Researcher: The target is a DUF2625 family protein from Streptococcus: MKNILIKFETSNNAIDYRIDNEELLNGDNCEDTFDVNSISEIFGYITINRYLKILGNDPNFGLKWANNIYGNSYDKTSLLVAYDIFGGLFVIKDYQFGGEQIWYFAPDTMNWENLEITYKSFIKWICTDEFSLFYSDFPIEYIYSQSIKIEKDEVLLIYPYLWSKEYKTGVPSINVIPFKELFELNQDIYRQL

The starting nanobody is: QVQLVETGGGLVQAGGSLRLSCATSGFTSDIFLAGWYRQAPGKERELVASIFTSGRTNYADSVKGRFTISRDNAKNTISLEMNSLKPDDTAVYYCNIYLSSDLTDSNWGQGTQVTVSS

In silico complex, binder last:
């Protein structure tokens, strides 16, 4: 597992994390495992480029907290493993039944996208230079220019909505809100579409 | 063994069009990310366009609206349709893929020359 920290530290992506169980990280096993159980027991969270949060074992804002929100409102058979500040969700579909593929809820189209990768591949992917290409249509540079602070469970409400035609014709307003509020808003919109 | 073969390059007048094709073979897993890169003499290789298995695309600002990347999973081909070509588009164009089985190991073709005359 120490090899994951080398990957984080050598990545061109800004990877910020909290180690909550260092003893699991220091195991003598030469095999690298990047499954959801291993990652979530070692790390409280992992944040990539200030816009993607991979859920760990944080007692207040971790995997259990997020899936209590996601499962109660949407799908108890799948596992939410990450979310972004735009309201995007990364979910292992049918996890309870052995599903392995990650699907992305895209807040810029209000559609689900099958990424056709496993959680293990997802963890390797966030370390690559090519990861940021996934977010090329999101207003990353504009948000950075606004010096917005995003903490713990916070995400961004962007208006006009990213999926709307009006988004391209004006200067968007940006408000920091809790993840739960953006999730519930997007759920309400998704149900009406 | 993974193989990528680019075709479709050549000489074209400014304002013209070309379609590049990348035939891929030698693997059983899915292509997670495919792209076209280019390198002009004396310059660093730069991304032109990319496409994820989900269909999500990215384009360099310099080609946005003029170039279109596409993929045909049944034929394992990656295409780049280039319209309204400019002399600044002159470069060797490279096809690149990342397989879902190993997202850290990129695979590259040999390149195809595109020359746009004024």
């Amino acid at each position: 597992m120490k090899n994951i920290l080398i990957k984080f530290e050598t990545s061109n992506n800004a990877i910020d994390y909290r180690i909550d169980n260092e003893e699991l990280l220091n195991g003598d096993n030469c095999e690298d495992t990047f499954d959801v159980n291993s990652i979530s027991e070692i790390f409280g969270y992992i944040t990539i480029n200030r816009y993607l949060k991979i859920l760990g074992n944080d007692p207040n804002f971790g995997l259990k907290w997020a899936n209590n929100i996601y499962g109660n409102s949407y799908d108890k058979t799948s596992l939410l493993v990450a979310y972004d500040i735009f309201g995007g969700l990364f979910v292992i579909k049918d996890y309870q039944f052995g599903g392995e593929q990650i699907w992305y809820f895209a807040p810029d189209t209000m559609n689900w996208e099958n990424l056709e990768i496993t959680y293990k591949s997802f963890i390797k992917w966030i370390c690559t230079d090519e990861f940021s290409l996934f977010y090329s249509d999101f207003p990353i540079e504009y948000i950075y220019s606004q010096s917005i602070k995003i903490e713990k469970d916070e995400v961004l409400l962007i208006y006009p909505y990213l999926w709307s035609k009006e988004y391209k014709t004006g200067v968007p307003s940006i408000n920091v809100i809790p993840f739960k509020e953006l999730f519930e808003l997007n759920q309400d919109i998704y149900r009406q579409l | 063994q993974v193989q990528l073969v680019e075709t479709g390059g050549g000489l074209v007048q400014a304002g013209g069009s070309l379609r590049l094709s990348c035939a891929t073979s030698g693997f059983t897993s899915d292509i997670f990310l495919a792209g076209w890169y280019r390198q002009a003499p004396g310059k660093e290789r730069e991304l032109v366009a990319s496409i994820f298995t989900s269909g999500r695309t990215n384009y360099a600002d310099s080609v946005k609206g003029r170039f279109t990347i596409s993929r045909d999973n049944a034929k394992n081909t990656i295409s780049l349709e280039m319209n309204s070509l400019k002399p600044d588009d002159t470069a060797v164009y490279y096809c690149n893929i990342y397989l879902s089985s190993d997202l850290t190991d990129s695979n590259w073709g040999q390149g195809t020359q595109v020359t746009v005359s004024s």

Modeller: All structures and binding effects here are computed predictions, not measurements.

Researcher: In the binder's CDR2, F52 rests against target W125, L133 and F134, while S54 grazes target E113, N114 and L115. Is the F52L, S54G variant predicted to bind better?

Modeller: Yes, predicted better, and it becomes the running best. The binder shifts: L52 keeps W125, G54 forms a backbone-to-backbone hydrogen bond with L115, and binder F32 and L33 gain contacts along the target's helical surface. Binder R56 loses its salt bridge to target D108. Smaller residues may let CDR2 settle closer, though neither replacement can be credited alone.

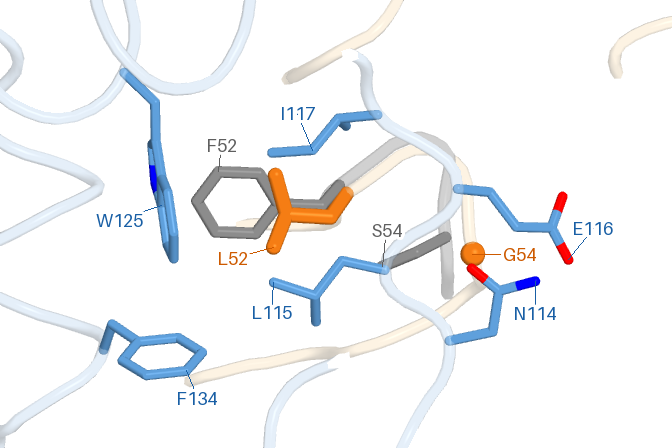
F52L and S54G near target L115, W125 and F134, with the old binder laid onto the new pose, old side chains gray, new ones orange and target residues blue. In every panel, a dashed line is a polar contact in that particular model; some don't hold up in repeat predictions, and the text doesn't count them.

Researcher: Binder L33, in CDR1, touches target W125, T128 and E130. Binder R56 pairs with target E113 and leans on F134. What happens to predicted affinity with L33N and R56K?

Modeller: It falls, so the running best stands. K56 keeps both partners, but N33 retains only E130. Losing nonpolar contact with the tryptophan is the likelier cause, although the lysine may contribute.

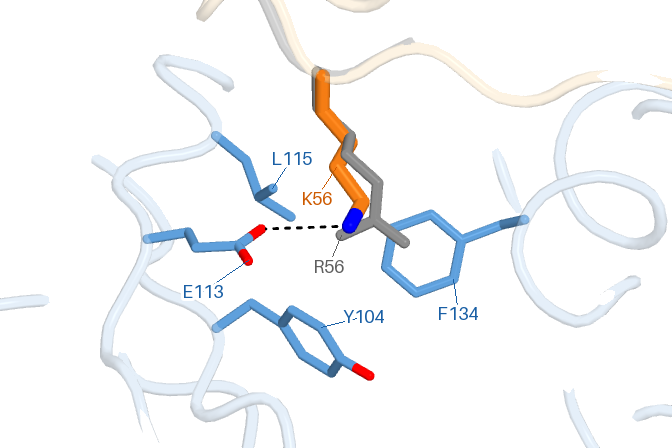
R56K beside target E113 and F134.

Researcher: Binder L52 lies against target W125, and T53 against target E116. Before I order L52E with T53I, does it hurt predicted binding?

Modeller: Yes, badly, and no reliable binding arrangement emerges. Burying a charged glutamate among hydrophobic side chains is probably costly, though the isoleucine could share the blame.

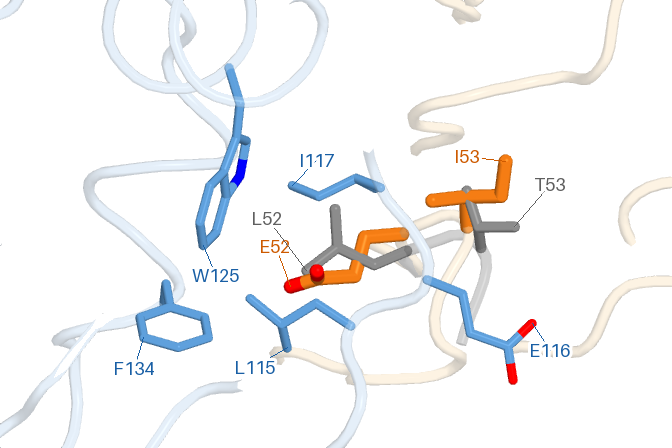
L52E and T53I laid onto the earlier pose, near target L115, E116 and W125.

Researcher: N58, in the binder's CDR2, contacts target L133 and F134. Is N58S predicted to be the better binder?

Modeller: Yes, and it is the new running best. S58 touches only L133, but binder L52 reaches target L115 and binder K64 hydrogen-bonds to target S136. A salt bridge from binder D105 to target K7 disappears. The shorter side chain may give its neighbours room to fit.

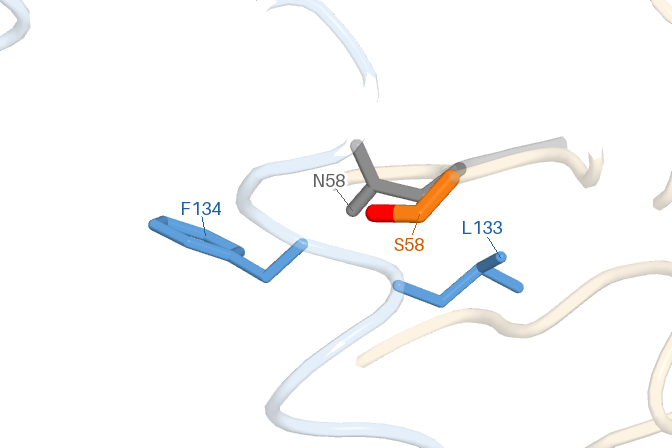
N58S beside target L133 and F134.

Researcher: S50, also in CDR2, sits against target E130, and binder S58 against target L133. How does computed affinity respond to S50N with S58T?

Modeller: It drops sharply, and the complex can't be modelled with confidence. Both replacements add bulk, so crowding is plausible at either position.

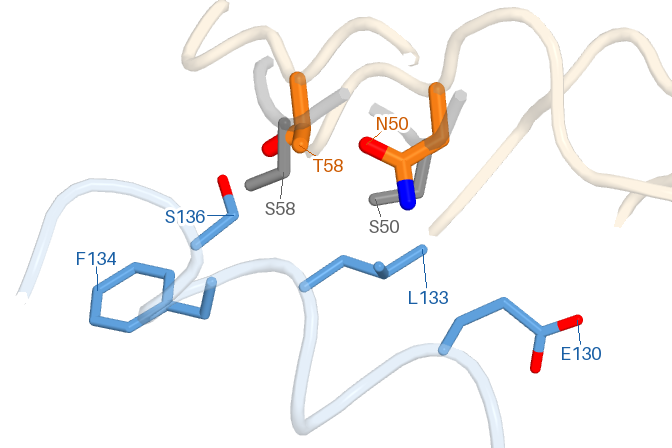
S50N and S58T near target E130, L133 and F134.

Researcher: Take S50R alone, replacing the serine beside target E130. Is binding expected to suffer?

Modeller: Yes, severely, with no convincing placement of the binder. Arginine complements glutamate in charge, but this position probably lacks room for it.

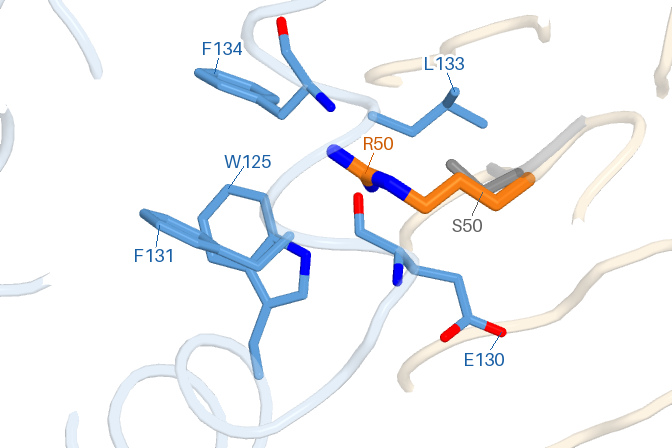
S50R laid onto the earlier pose, near target W125, E130 and F134.

Researcher: D102, in the binder's CDR3, makes a backbone hydrogen bond to target K124. Does D102Y give a better predicted binder?

Modeller: No, a comparable one, and it isn't carried forward. Y102 keeps that bond and adds a backbone hydrogen bond to target E31. Backbone contacts need no particular side chain, which may explain the tolerance.

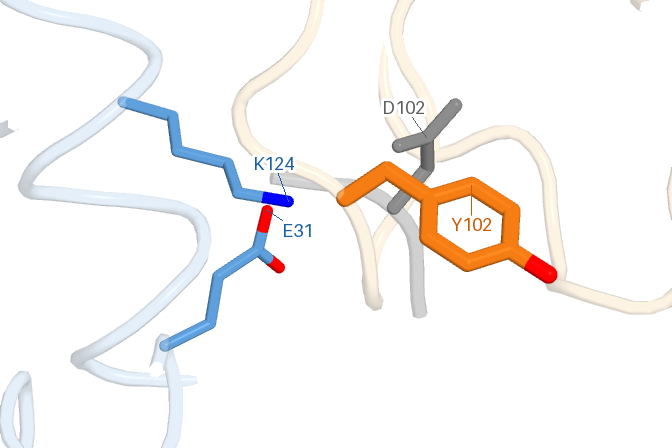
D102Y near target E31 and K124.

Researcher: Binder L52 now nestles against target L115, I117 and W125, with S58 still on target L133. What do L52F and S58K do to predicted affinity?

Modeller: It falls steeply. The binder shifts, F52 returns to W125, L133 and F134, and K58 lies against target S136. Binder F32 loses target S121 and K124, and binder L33 loses W125. This resembles the starting arrangement, suggesting that the larger residues obstruct the closer fit, though their effects can't be separated.

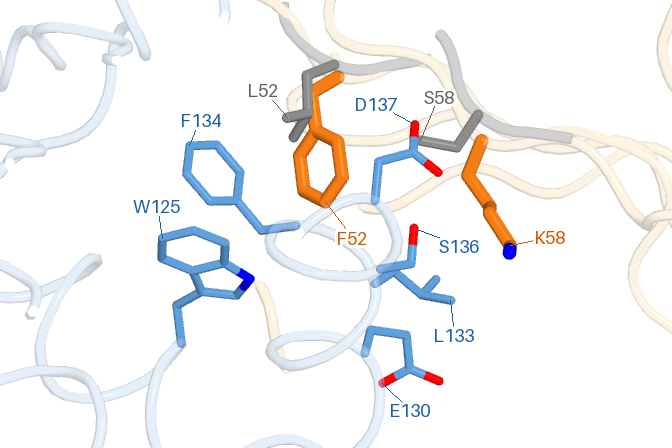
L52F and S58K near target W125, L133 and S136, with the old binder laid onto the new pose.

Researcher: Binder T53 touches target E116. Would ordering T53F cost me any predicted binding?

Modeller: No, it's essentially neutral, and the running best is unchanged. F53 still touches E116, while binder S50 gains a hydrogen bond to target E130. The ring finds no hydrophobic partner, so it probably has little to add.

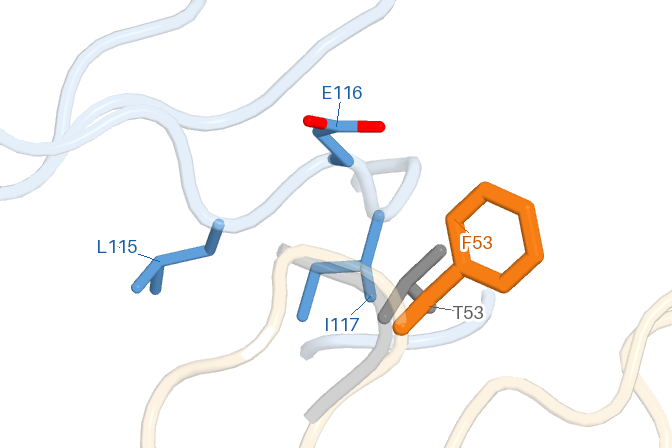
T53F beside target L115, E116 and I117.

Researcher: Binder L52 contacts target L115, I117 and W125, and R56 contacts target F134 while pairing with E113. Is the L52A, R56Y variant predicted to be better?

Modeller: No, far worse, and its position on the target is uncertain. Alanine likely leaves the hydrophobic patch underfilled, and tyrosine can't form the salt bridge. Either loss could be responsible.

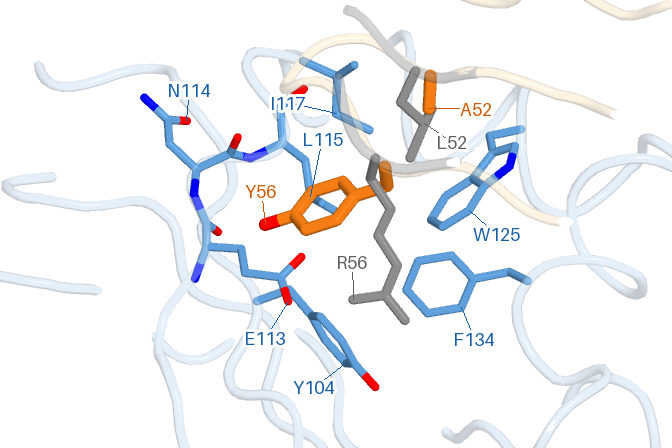
L52A and R56Y laid onto the earlier pose, near target E113, L115, I117 and W125.

Researcher: Binder T53 lies by target E116, while S106 in CDR3 has no consistent partner. Where does predicted affinity go with T53K and S106R?

Modeller: It rises, making this the running best. K53 stays against E116, and R106 forms a salt bridge with target E130. That bridge is a plausible source of the gain, but lysine beside a glutamate may help too.

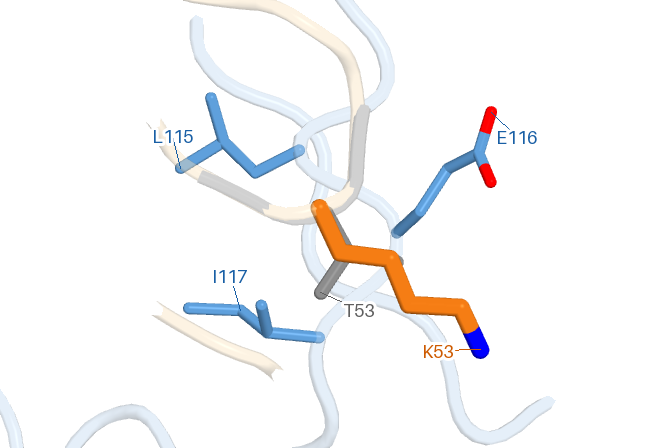
T53K beside target L115, E116 and I117.

Researcher: The backbone of Y59, in the binder's CDR2, hydrogen-bonds to target S136, and binder D102 is near the similarly charged target E31. Do Y59M and D102P hurt predicted binding?

Modeller: No, it's about the same, so neither is kept. M59 only brushes target L133 and S136, and P102 skims E31. Binder N96 takes over from Y98 in hydrogen-bonding to target E130. Relief of repulsion might offset the lost contacts, or both positions may matter little.

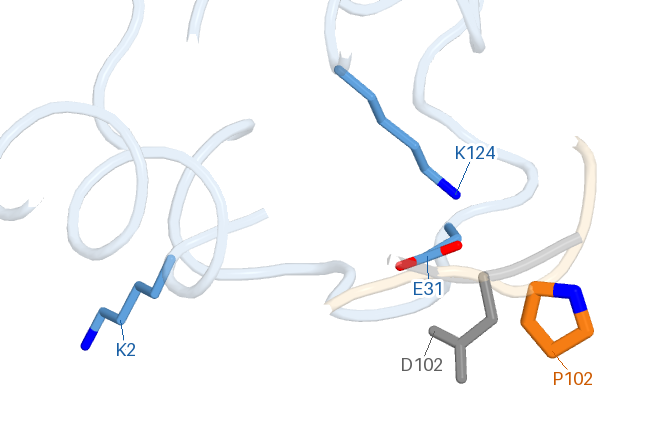
D102P near target K2, E31 and K124.

Researcher: Binder S58 touches target L133. Is S58L predicted to bind better?

Modeller: No, worse, and serine stays. L58 reaches target E130, L133 and F134, and binder D102 pairs with target K120. However, binder L52 loses target L115 and I117, and binder L33 loses target T128. The leucine seems to make its contacts at the expense of the central fit.

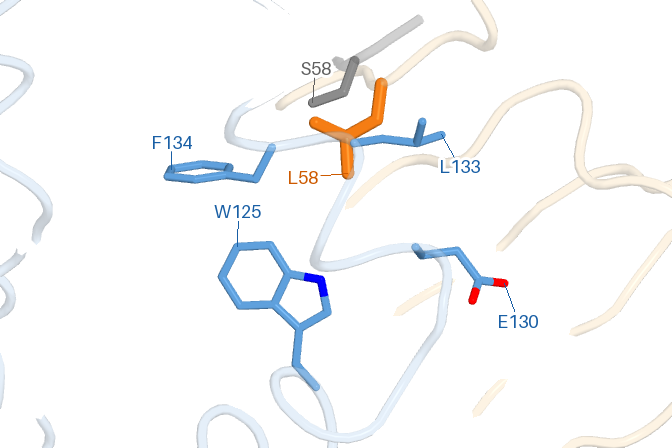
S58L beside target E130, L133 and F134.

Researcher: In CDR3, D102 is near target E31 and L103 rests on target K124. What happens to modelled affinity with D102V and L103N?

Modeller: It holds steady, leaving the running best in place. V102 makes a backbone hydrogen bond to K124, and N103 hydrogen-bonds to target K7. This stretch appears able to trade partners at little cost.

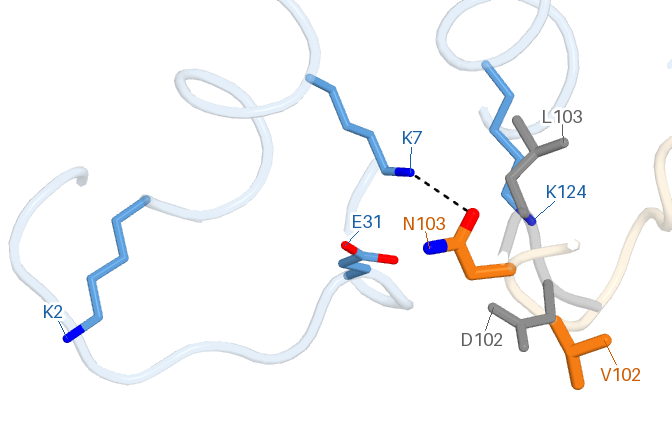
D102V and L103N near target K7, E31 and K124.

Researcher: Binder S50 still adjoins target E130. Before I order S50R with K53 and R106 present, is it predicted to harm binding?

Modeller: Yes, greatly, and again no dependable complex emerges. The same result in both backgrounds supports a shortage of space at position 50.

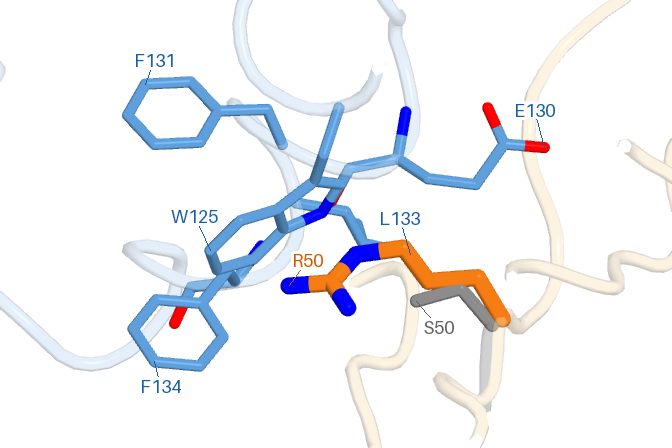
S50R laid onto the earlier pose, near target E130, L133 and F134.

Researcher: Binder Y59 bonds through its backbone to target S136, and L103 touches target K124. Is the Y59L, L103A variant a better predicted binder?

Modeller: No, it's comparable, and isn't kept. L59 preserves the backbone bond, while A103 makes no lasting contact. Both original side chains appear dispensable.

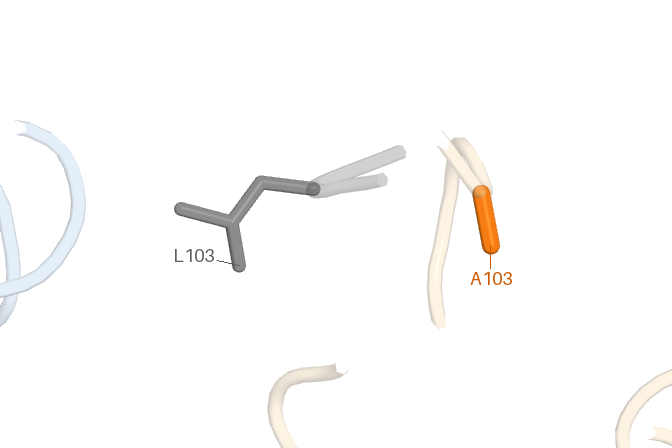
L103A with the old binder laid onto the new pose and no target residue close enough to draw.

Researcher: Which design comes out best overall?

Modeller: The one carrying F52L, T53K, S54G, N58S and S106R, with a confidently modelled interface and far better predicted binding than the start: QVQLVETGGGLVQAGGSLRLSCATSGFTSDIFLAGWYRQAPGKERELVASILKGGRTSYADSVKGRFTISRDNAKNTISLEMNSLKPDDTAVYYCNIYLSSDLTDRNWGQGTQVTVSS

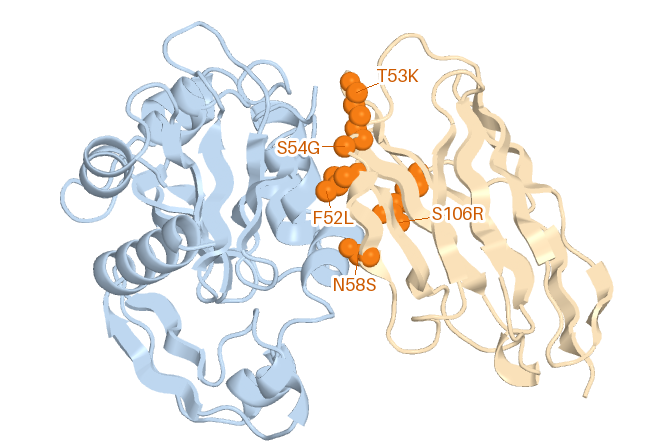
The final complex, with the target pale blue, the binder pale orange and side chains that differ from the start as orange spheres.

Researcher: What does this target want from a binder?

Modeller: The predictions favor hydrophobic contact around target W125 and the neighbouring L115, I117 and F134, supplied by binder F32, L33 and a medium-sized L52. Glycine at 54 accompanies a backbone bond to L115, and small serines at 50 and 58 seem to permit a close fit.

Around that centre, they favor polar partners for the target's glutamates: binder R56 for E113, and Y37, Y98 and R106 for E130. Binder position 53 accepts varied side chains, with lysine in the best design, and 59, 102 and 103 are also tolerant.

They argue against enlarging 50 or 58, even for a matching charge or extra contacts. Making 33 polar, or making 52 charged, tiny or aromatic, also looks unfavorable, though that evidence comes only from paired replacements.